Designing an antibody Fv against a DUF4286 family protein

A site made mostly of loops poses a mixed chemical problem. On this DUF4286 family protein, acidic side chains and exposed backbone groups lay among hydrophobic residues, so a binder had to cover nonpolar surface without stranding polar groups away from water. Every structure and binding outcome described here was computed, and none was measured.

Target sequence: MQTYTFIVLTNPSEGSEEEYNRWYEEQHIPDLLKVPGVIGAQRFRMAHDPMQANPLWRYLVIYELQTEDPKEVMDEVLRRVGGETMPMSEALDPHLFAVVYEPVSVGGGAP

Starting Fv: VH: QVQLQQSGPGLVKPSGTLSLTCAVSGASISGGGLWSWVRQSPGRGLEWIGGIYYSGGAIYSPSLKSRVTMSVDQPKNQFSLHLTSVTAADTAVYYCARPGGKNDYWGQGTLVTVSS VL: DIQLTQSPSSLSVSVGDRVTITCRASQALYYPPAWYQQKPGKAPKLLLYAGSKLASGVPSRFSGSGSGTDFTLTISSLQPEDFATYYCQHIGLYVFFGGGTKVEIK

Backbone model:
């Protein structure tokens, strides 16, 4: 079993930020956490942009994956998206960025 | 009523730059969404070129990104397309749009011909 | 890149017919597709978004279904104004369109 980080950058649709946040927190995150191999999630909103005046995305989700193969986890997510077990919202701007990263070890961890 | 009105030349010389502008009325570009350009030709069908948020953050189609830039003119509520190094393959009807989602907007289309 | 394959590429049908158009994605989609109608000389017009939700002013004879890689547009009883070309569209980081399905009078 290996750990991976699944990063998702999104925006709410025009005029829909309240509905987007509700759907994300009450529906989407719980549905993602039901996928085997998805073991954690944290949502973030941009707080400060010191280097960039024109950000593409205002919201970030970081999912923690635990799996032998992150492609299998992502394939299952993609099978569920838009179906009864993972309904999507019109409050989500569909222009999103989604990438799975693997850890790069730099000394093993314990202080 | 939201209207997207396109302007720009319909004839461009090979190796030149295709430049189009879309003026938005009835809504503010700062209201959100990815303000996009789409082209259509018999050989390629509908092809998304890219889009820009009002903030200036842009996403370009991978096949065109080396030749495409987009910009927003905030005071004029307009956004623009520039496609460089054009060839006959770039001849198409060009649309500005905000496609997808509940509020879907399209311009009238501009035929741009690349010819000597 | 995601490929959207529409079938059939064209249909010859009569007023009142039930019409079914399919859109198959080369991989499962992160967001359900939209469907567009286009008549000659006009911009595409949104029919359905998020897979199955009707756009404003679109009659209920249009419906969408599907998940994963296979999606369907259905016109339950074709009307004279429905002769047009139909496109599926996926939006993710990038935007992709299907090749279109031309619905013609028999």
């Amino acid at each position: 079993m290996q750990t991976y980080t699944f990063i998702v950058l999104t925006n709410p649709s025009e005029g829909s930020e309240e509905e987007y946040n509700r759907w994300y927190e009450e529906q989407h995150i719980p549905d993602l956490l039901k996928v085997p191999g998805v073991i954690g999630a944290q949502r973030f909103r941009m707080a400060h942009d010191p280097m960039q005046a024109n950000p593409l995305w205002r919201y970030l989700v970081i999912y923690e994956l635990q799996t032998e193969d992150p492609k299998e986890v992502m394939d299952e997510v993609l099978r569920r998206v838009g179906g009864e077990t993972m309904p999507m919202s019109e409050a989500l701007d569909p222009h999103l960025f989604a990438v799975v990263y693997e850890p790069v070890s730099v000394g093993g961890g314990a202080p | 009523q939201v209207q997207l009105q396109q302007s720009g030349p319909g004839l461009v010389k090979p190796s030149g730059t295709l430049s189009l502008t879309c003026a938005v009325s009835g809504a503010s570009i700062s209201g959100g969404g990815l303000w996009s350009w789409v082209r259509q030709s018999p050989g390629r069908g509908l092809e998304w070129i890219g889009g820009i948020y009002y903030s200036g953050g842009a996403i370009y189609s991978p096949s065109l990104k080396s030749r495409v830039t987009m910009s927003v003119d905030q005071p004029k509520n307009q956004f623009s397309l520039h496609l460089t190094s054009v060839t006959a393959a770039d001849t198409a009807v060009y649309y500005c749009a905000r496609p997808g989602g509940k509020n879907d907007y399209w311009g009238q289309g501009t035929l741009v011909t690349v010819s000597s | 890149d995601i490929q959207l394959t529409q079938s059939p590429s064209s249909l010859s049908v009569s007023v009142g017919d039930r019409v079914t158009i399919t859109c198959r994605a080369s991989q499962a989609l992160y967001y359900p597709p939209a469907w567009y109608q286009q008549k000659p000389g006009k911009a595409p017009k949104l029919l359905l978004y998020a897979g199955s939700k009707l756009a404003s002013g679109v009659p209920s004879r249009f419906s969408g279904s599907g998940s994963g890689t296979d999606f369907t547009l259905t016109i339950s009883s074709l009307q004279p104004e429905d002769f047009a070309t139909y496109y599926c569209q996926h939006i993710g980081l990038y935007v992709f369109f299907g090749g279109g399905t031309k619905v013609e009078i028999k």

The prefixes H: and L: mark the binder's heavy and light chains, and unprefixed residues belong to the target. Numbering is sequential along each chain and follows no antibody scheme. Each variant was compared with the baseline, the best design up to that point.

At the start, H:L34 and L:I91 lay against H95, H:Y53 and H:I59 covered L56, and H:R98 formed a salt bridge with E14. The light chain also reached W57, L78, M88, E90 and P94.

Once H:Y53L/H:G56Y/L:I91L was introduced, the predicted interaction weakened greatly. H:Y53 had covered L56 and hydrogen-bonded to D93, H:G56 had grazed N54, and L:I91 had rested on P94 and H95. Leucine could not supply the tyrosine's hydrogen bond, but with simultaneous edits and no reliable model of the complex, no single cause could be assigned.

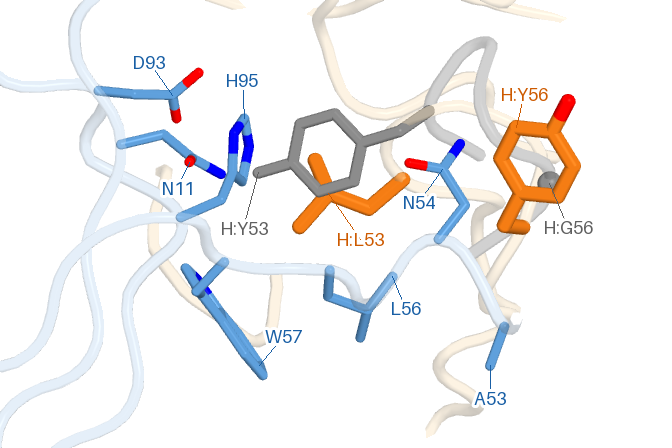
H:Y53L and H:G56Y near N54, L56, D93 and H95, with old side chains in gray, new ones in orange and target residues in blue. Dashes in these pictures mark polar contacts in a single prediction; only those that persist from model to model count as bonds in the text.

Next to the baseline, the H:A58M variant was predicted to bind worse. Alanine at this CDR-H2 position only brushed L56, and the longer methionine did no more. H:Y53 gained packing against D93 and H95, and H:Y54 against N11, so the contacts did not explain the decline.

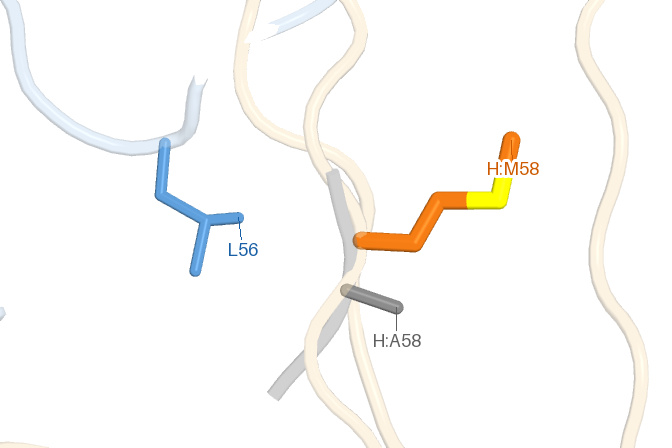
H:A58M beside the target's L56.

H:I59D: a better predicted binder, and the new baseline. Isoleucine had leaned on L56, whereas aspartate lay against H95 and hydrogen-bonded to it. H:Y53 also gained packing and a hydrogen bond with H95, and H:K102 settled against E90. A carboxylate is a good acceptor for a histidine ring NH, and this pairing probably outweighed the lost hydrophobic contact.

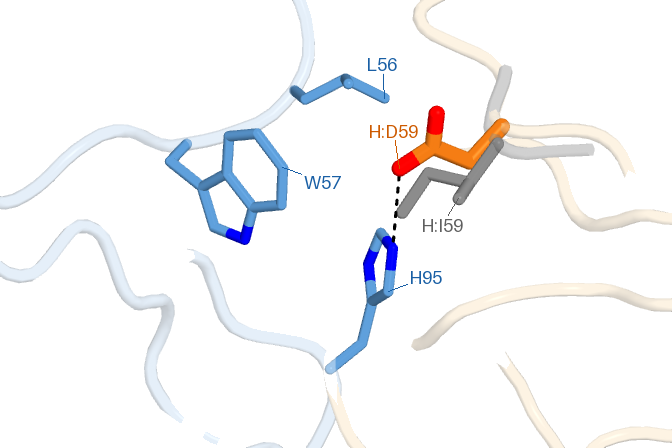
H:I59D with L56, W57 and H95.

The next edit was L:L93F, and the resulting binder was predicted to be far looser than the baseline. This CDR-L3 leucine had nestled against W57 and F97 while its backbone hydrogen-bonded to H95 and L96. The variant could not be placed reliably. In this sequence context, the larger ring may have been hard to fit without displacing that backbone.

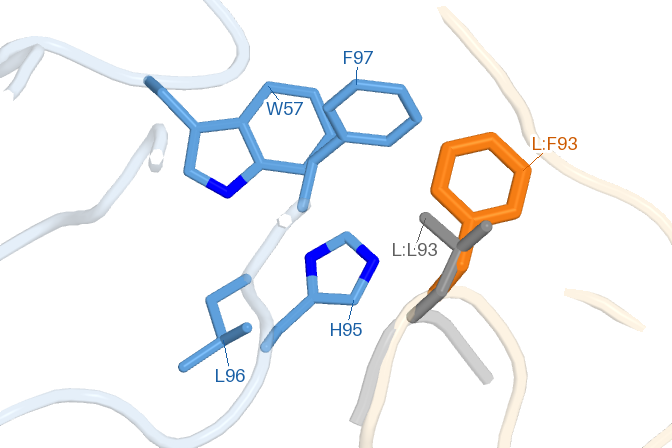
L:L93F among W57, H95, L96 and F97.

Following H:S55T, the modelled complex was about equally stable, and the edit was not kept. Serine had skimmed P55, and threonine skimmed N54 and P55. The added methyl group apparently found little to grip or to clash with.

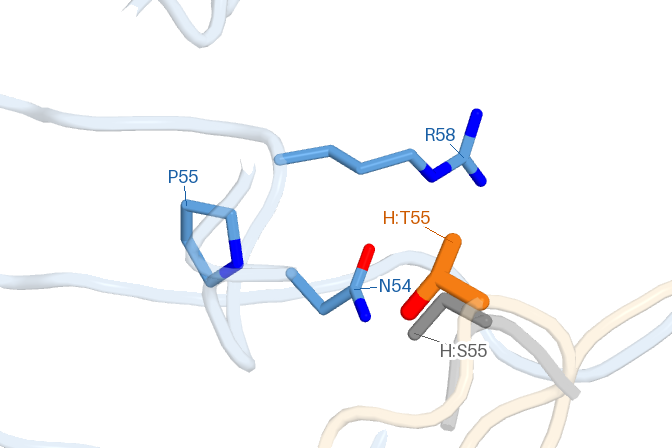
H:S55T near N54, P55 and R58.

With L:G92F introduced, the computed interaction weakened sharply. The glycine's backbone had hydrogen-bonded to that of L96, and the variant yielded no trustworthy arrangement. Main chains paired so closely may have left no room for a ring, or CDR-L3 may have needed a conformation that glycine adopts easily.

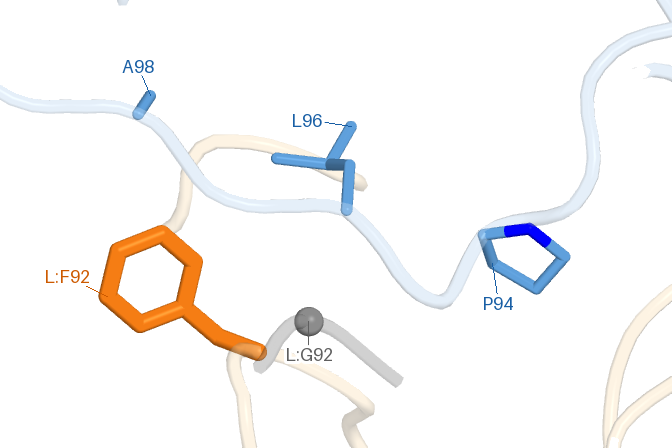
L:G92F with P94, L96 and A98.

Compared with the baseline, the H:G101N variant was predicted to bind better, and it was carried forward. This CDR-H3 glycine had made no consistent contact. Asparagine lay against E90 and hydrogen-bonded to S13 and the E90 backbone, while H:K102 lost its packing on E90. An amide can both donate and accept hydrogen bonds, which likely suited it to bridging these polar loops.

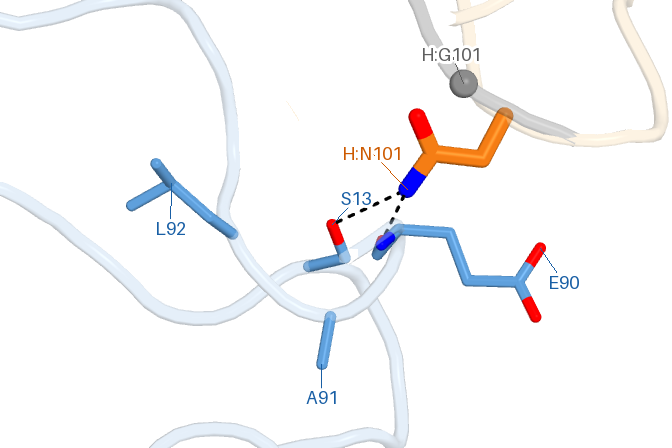
H:G101N with S13, E90, A91 and L92.

H:G32R: a worse predicted binder. The CDR-H1 glycine had been in slight contact with E14, but arginine ended up near the target's R58, another positive charge. The hydrogen bond from H:Y53 to D93 and the packing of H:D59 on H95 also disappeared. Repulsion was a plausible cause, since a nearby acid does not guarantee a long basic side chain a salt bridge.

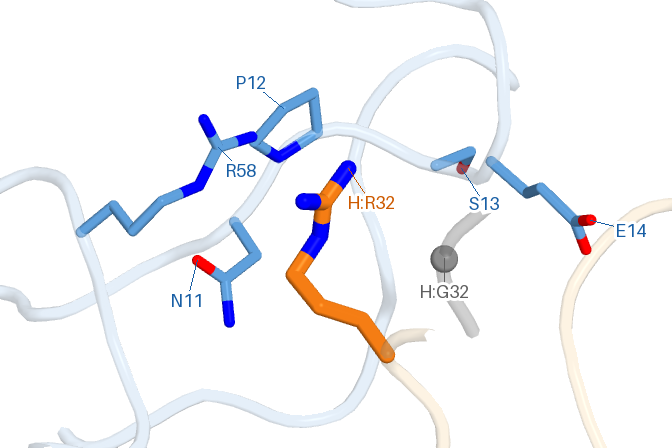
H:G32R near N11, S13, E14 and R58.

When H:G32N/L:L29V/L:G92W was evaluated, the result was a far looser predicted binder. H:G32 had only grazed E14, and L:L29 had grazed L78 and V81, whereas L:G92 had paired with the L96 backbone. No dependable structure emerged. The earlier L:G92F result made the tryptophan the leading suspect, although this variant did not isolate it.

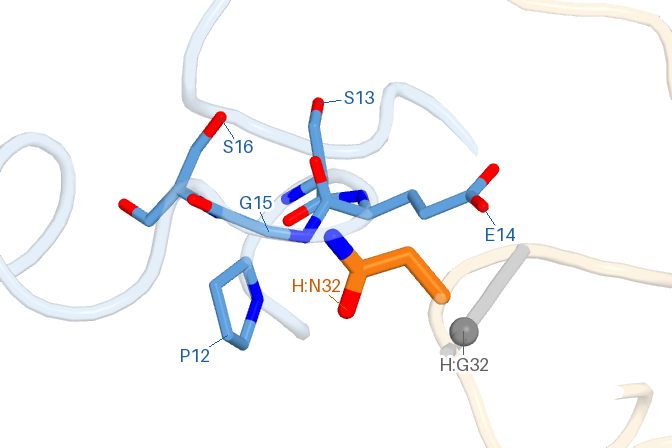
H:G32N near the target loop from P12 to S16, with the variant laid onto the earlier design's pose.

Following H:L34F, the complex was computed to be less stable. Both side chains rested on H95. Elsewhere, H:G31 gained a backbone hydrogen bond with G15 and L:K53 bonded to the M88 backbone, but L:Y31 lost its bond to the S89 backbone. The larger ring may have shifted the whole Fv, at a cost the new contacts did not repay.

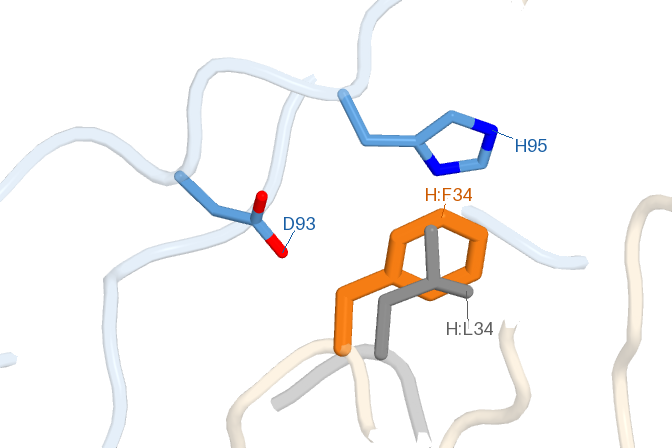
H:L34F beside D93 and H95.

Once H:Y53H was introduced, the predicted interaction weakened. Tyrosine had hydrogen-bonded to N11, D93 and H95 while covering L56 and H95, and histidine kept only the L56 contact. H:D59 lost its packing on H95 and H:R98 its salt bridge, although H:S55 and H:K102 gained contacts with N54 and S16, respectively. The shorter side chain probably could not reach the partners of the tyrosine hydroxyl.

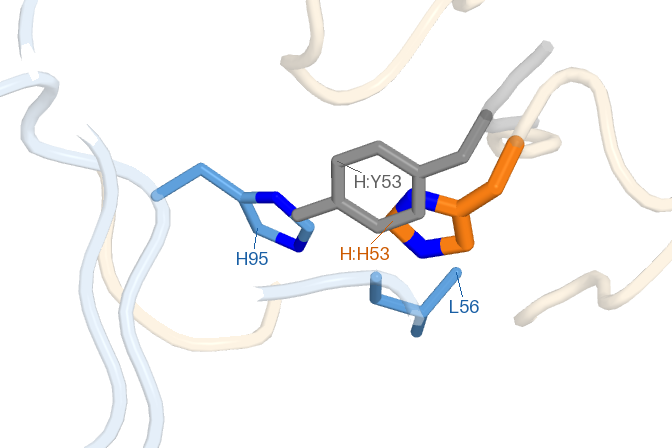
H:Y53H with L56 and H95, with the old binder laid onto the new pose.

Next to the baseline, the L:L29S variant was predicted to bind about equally well, and it was not adopted. Both residues made only glancing contact with L78 and V81, which suggested that the leucine contributed little. L:I91 lost its packing on H95 without evident cost.

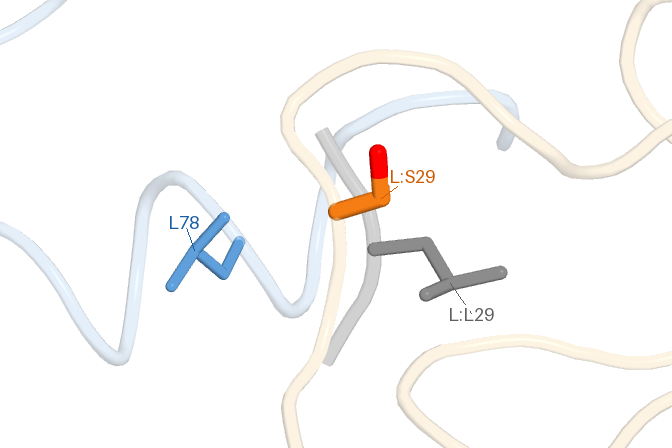
L:L29S beside L78.

L:Y30S: a better binder by prediction, which became the baseline. Although this CDR-L1 tyrosine had rested on L78 at the start, by now it only brushed L78, V81, M88 and L96, as did serine. H:D59 lost its packing on H95, so the contacts offered no clear reason for the gain. Removing a bulky, underused ring may have let the loop settle.

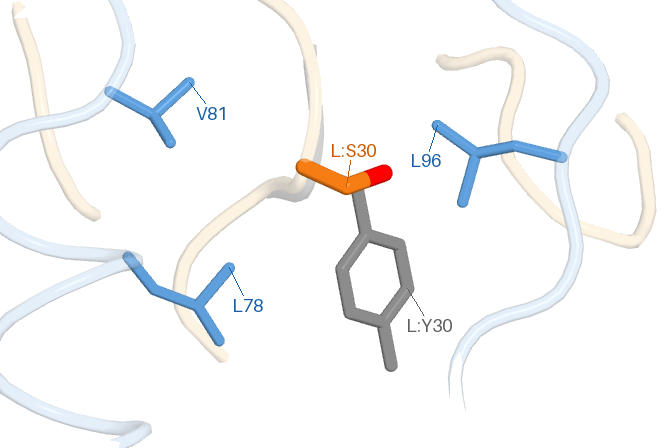
L:Y30S near L78, V81 and L96.

The next variant carried H:N103Y/L:S30R/L:Y31R, and it was modelled as a much looser binder than the baseline. H:N103 and L:S30 had made only marginal contacts, but L:Y31 had covered M88, L92 and P94 and hydrogen-bonded to the S89 backbone. The new binding geometry was uncertain. Arginines probably suited this hydrophobic patch poorly, though the edits' effects could not be separated.

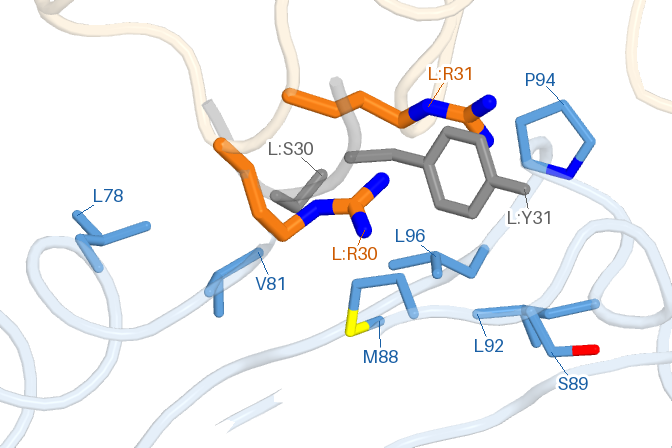
L:S30R and L:Y31R with L78, V81, M88, S89, L92 and P94.

Following H:K102N, the predicted complex was far less stable. Lysine had made only faint contact with E90, and the variant had no well-defined placement, so direct contacts did not account for so large a loss. The positive charge may have helped at a distance on this acidic surface, or the lysine may have supported the shape of CDR-H3.

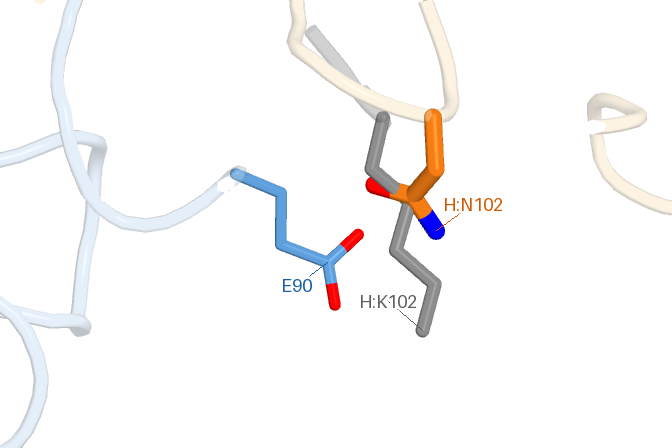
H:K102N near E90, with the variant laid onto the earlier design's pose.

Once H:S55T/L:Y49F/L:L93F was introduced, the predicted interaction strengthened, and all three edits entered the baseline. H:T55 made a backbone hydrogen bond to N54, where serine had simply packed. The framework residue L:F49 stayed against E90 but lacked tyrosine's hydrogen bond to it. L:F93 kept the contacts with W57 and F97 and the backbone bond to H95, losing the one to L96. H:N101 regained its bond to S13, which had lapsed, and lost one to the L92 backbone.

Alone, H:S55T had been neutral and L:L93F strongly unfavorable, while L:Y49F was never tested separately. The baseline had also acquired H:G101N and L:Y30S in the meantime. No single edit could take the credit, and the effect of L:L93F appeared to depend on the surrounding sequence.

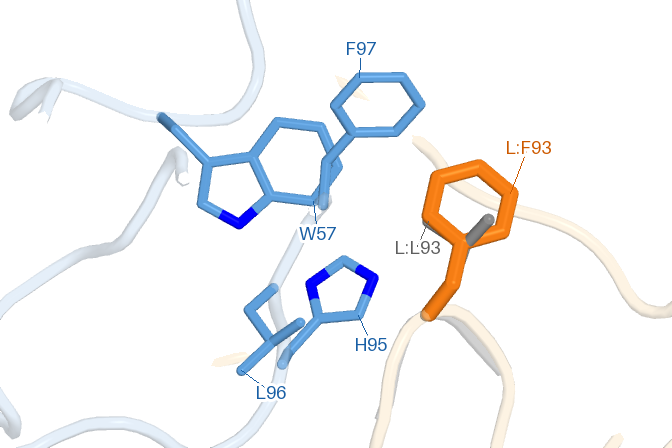
L:L93F in the combined variant, with W57, H95, L96 and F97.

Against this baseline, the L:Y31W variant was predicted to bind far worse. Tryptophan still covered M88, L92 and P94, but the hydrogen bond to the S89 backbone vanished, as did the packing of L:P32 on M88. A new backbone bond between H:G31 and G15 did not compensate. Tyrosine's size and hydroxyl probably mattered along with its hydrophobic face.

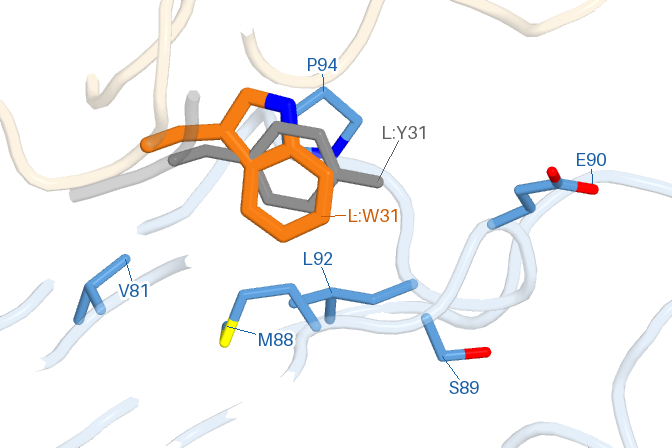
L:Y31W with M88, S89, L92 and P94.

The best design overall carried H:S55T/H:I59D/H:G101N/L:Y30S/L:Y49F/L:L93F. It was predicted to bind far better than the starting Fv, and its interface was modelled with confidence.

Final Fv: VH: QVQLQQSGPGLVKPSGTLSLTCAVSGASISGGGLWSWVRQSPGRGLEWIGGIYYTGGADYSPSLKSRVTMSVDQPKNQFSLHLTSVTAADTAVYYCARPGNKNDYWGQGTLVTVSS VL: DIQLTQSPSSLSVSVGDRVTITCRASQALSYPPAWYQQKPGKAPKLLLFAGSKLASGVPSRFSGSGSGTDFTLTISSLQPEDFATYYCQHIGFYVFFGGGTKVEIK

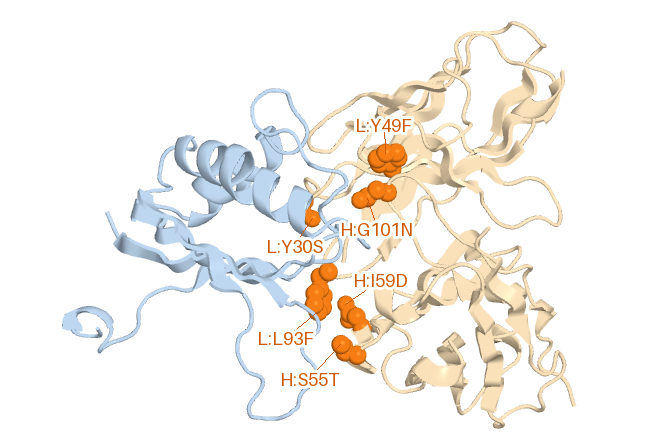
The whole final complex, with the target in pale blue, the binder in pale orange and side chains that differ from the start as orange spheres.

Taken together, the predictions favored a binder that surrounded H95 and paired with the backbone beside it. On the heavy chain, that meant tyrosine at H:53 to reach D93 and H95, aspartate at H:59 and leucine at H:34. Asparagine at H:101 linked S13 with E90, and positive residues faced the acids, with H:R98 at E14 and H:K102 near E90. On the light chain, they favored tyrosine at L:31 for the M88 patch and the S89 backbone, glycine at L:92 against L96, and a small serine at L:30. A hydrophobic side chain at L:93 met W57 and F97, with phenylalanine accepted only alongside other changes.

The predictions argued against extra bulk at L:92, H:34 and H:58, arginine near the target's R58, loss of the lysine at H:102, and replacement of the tyrosines at H:53 and L:31, even by other aromatic residues.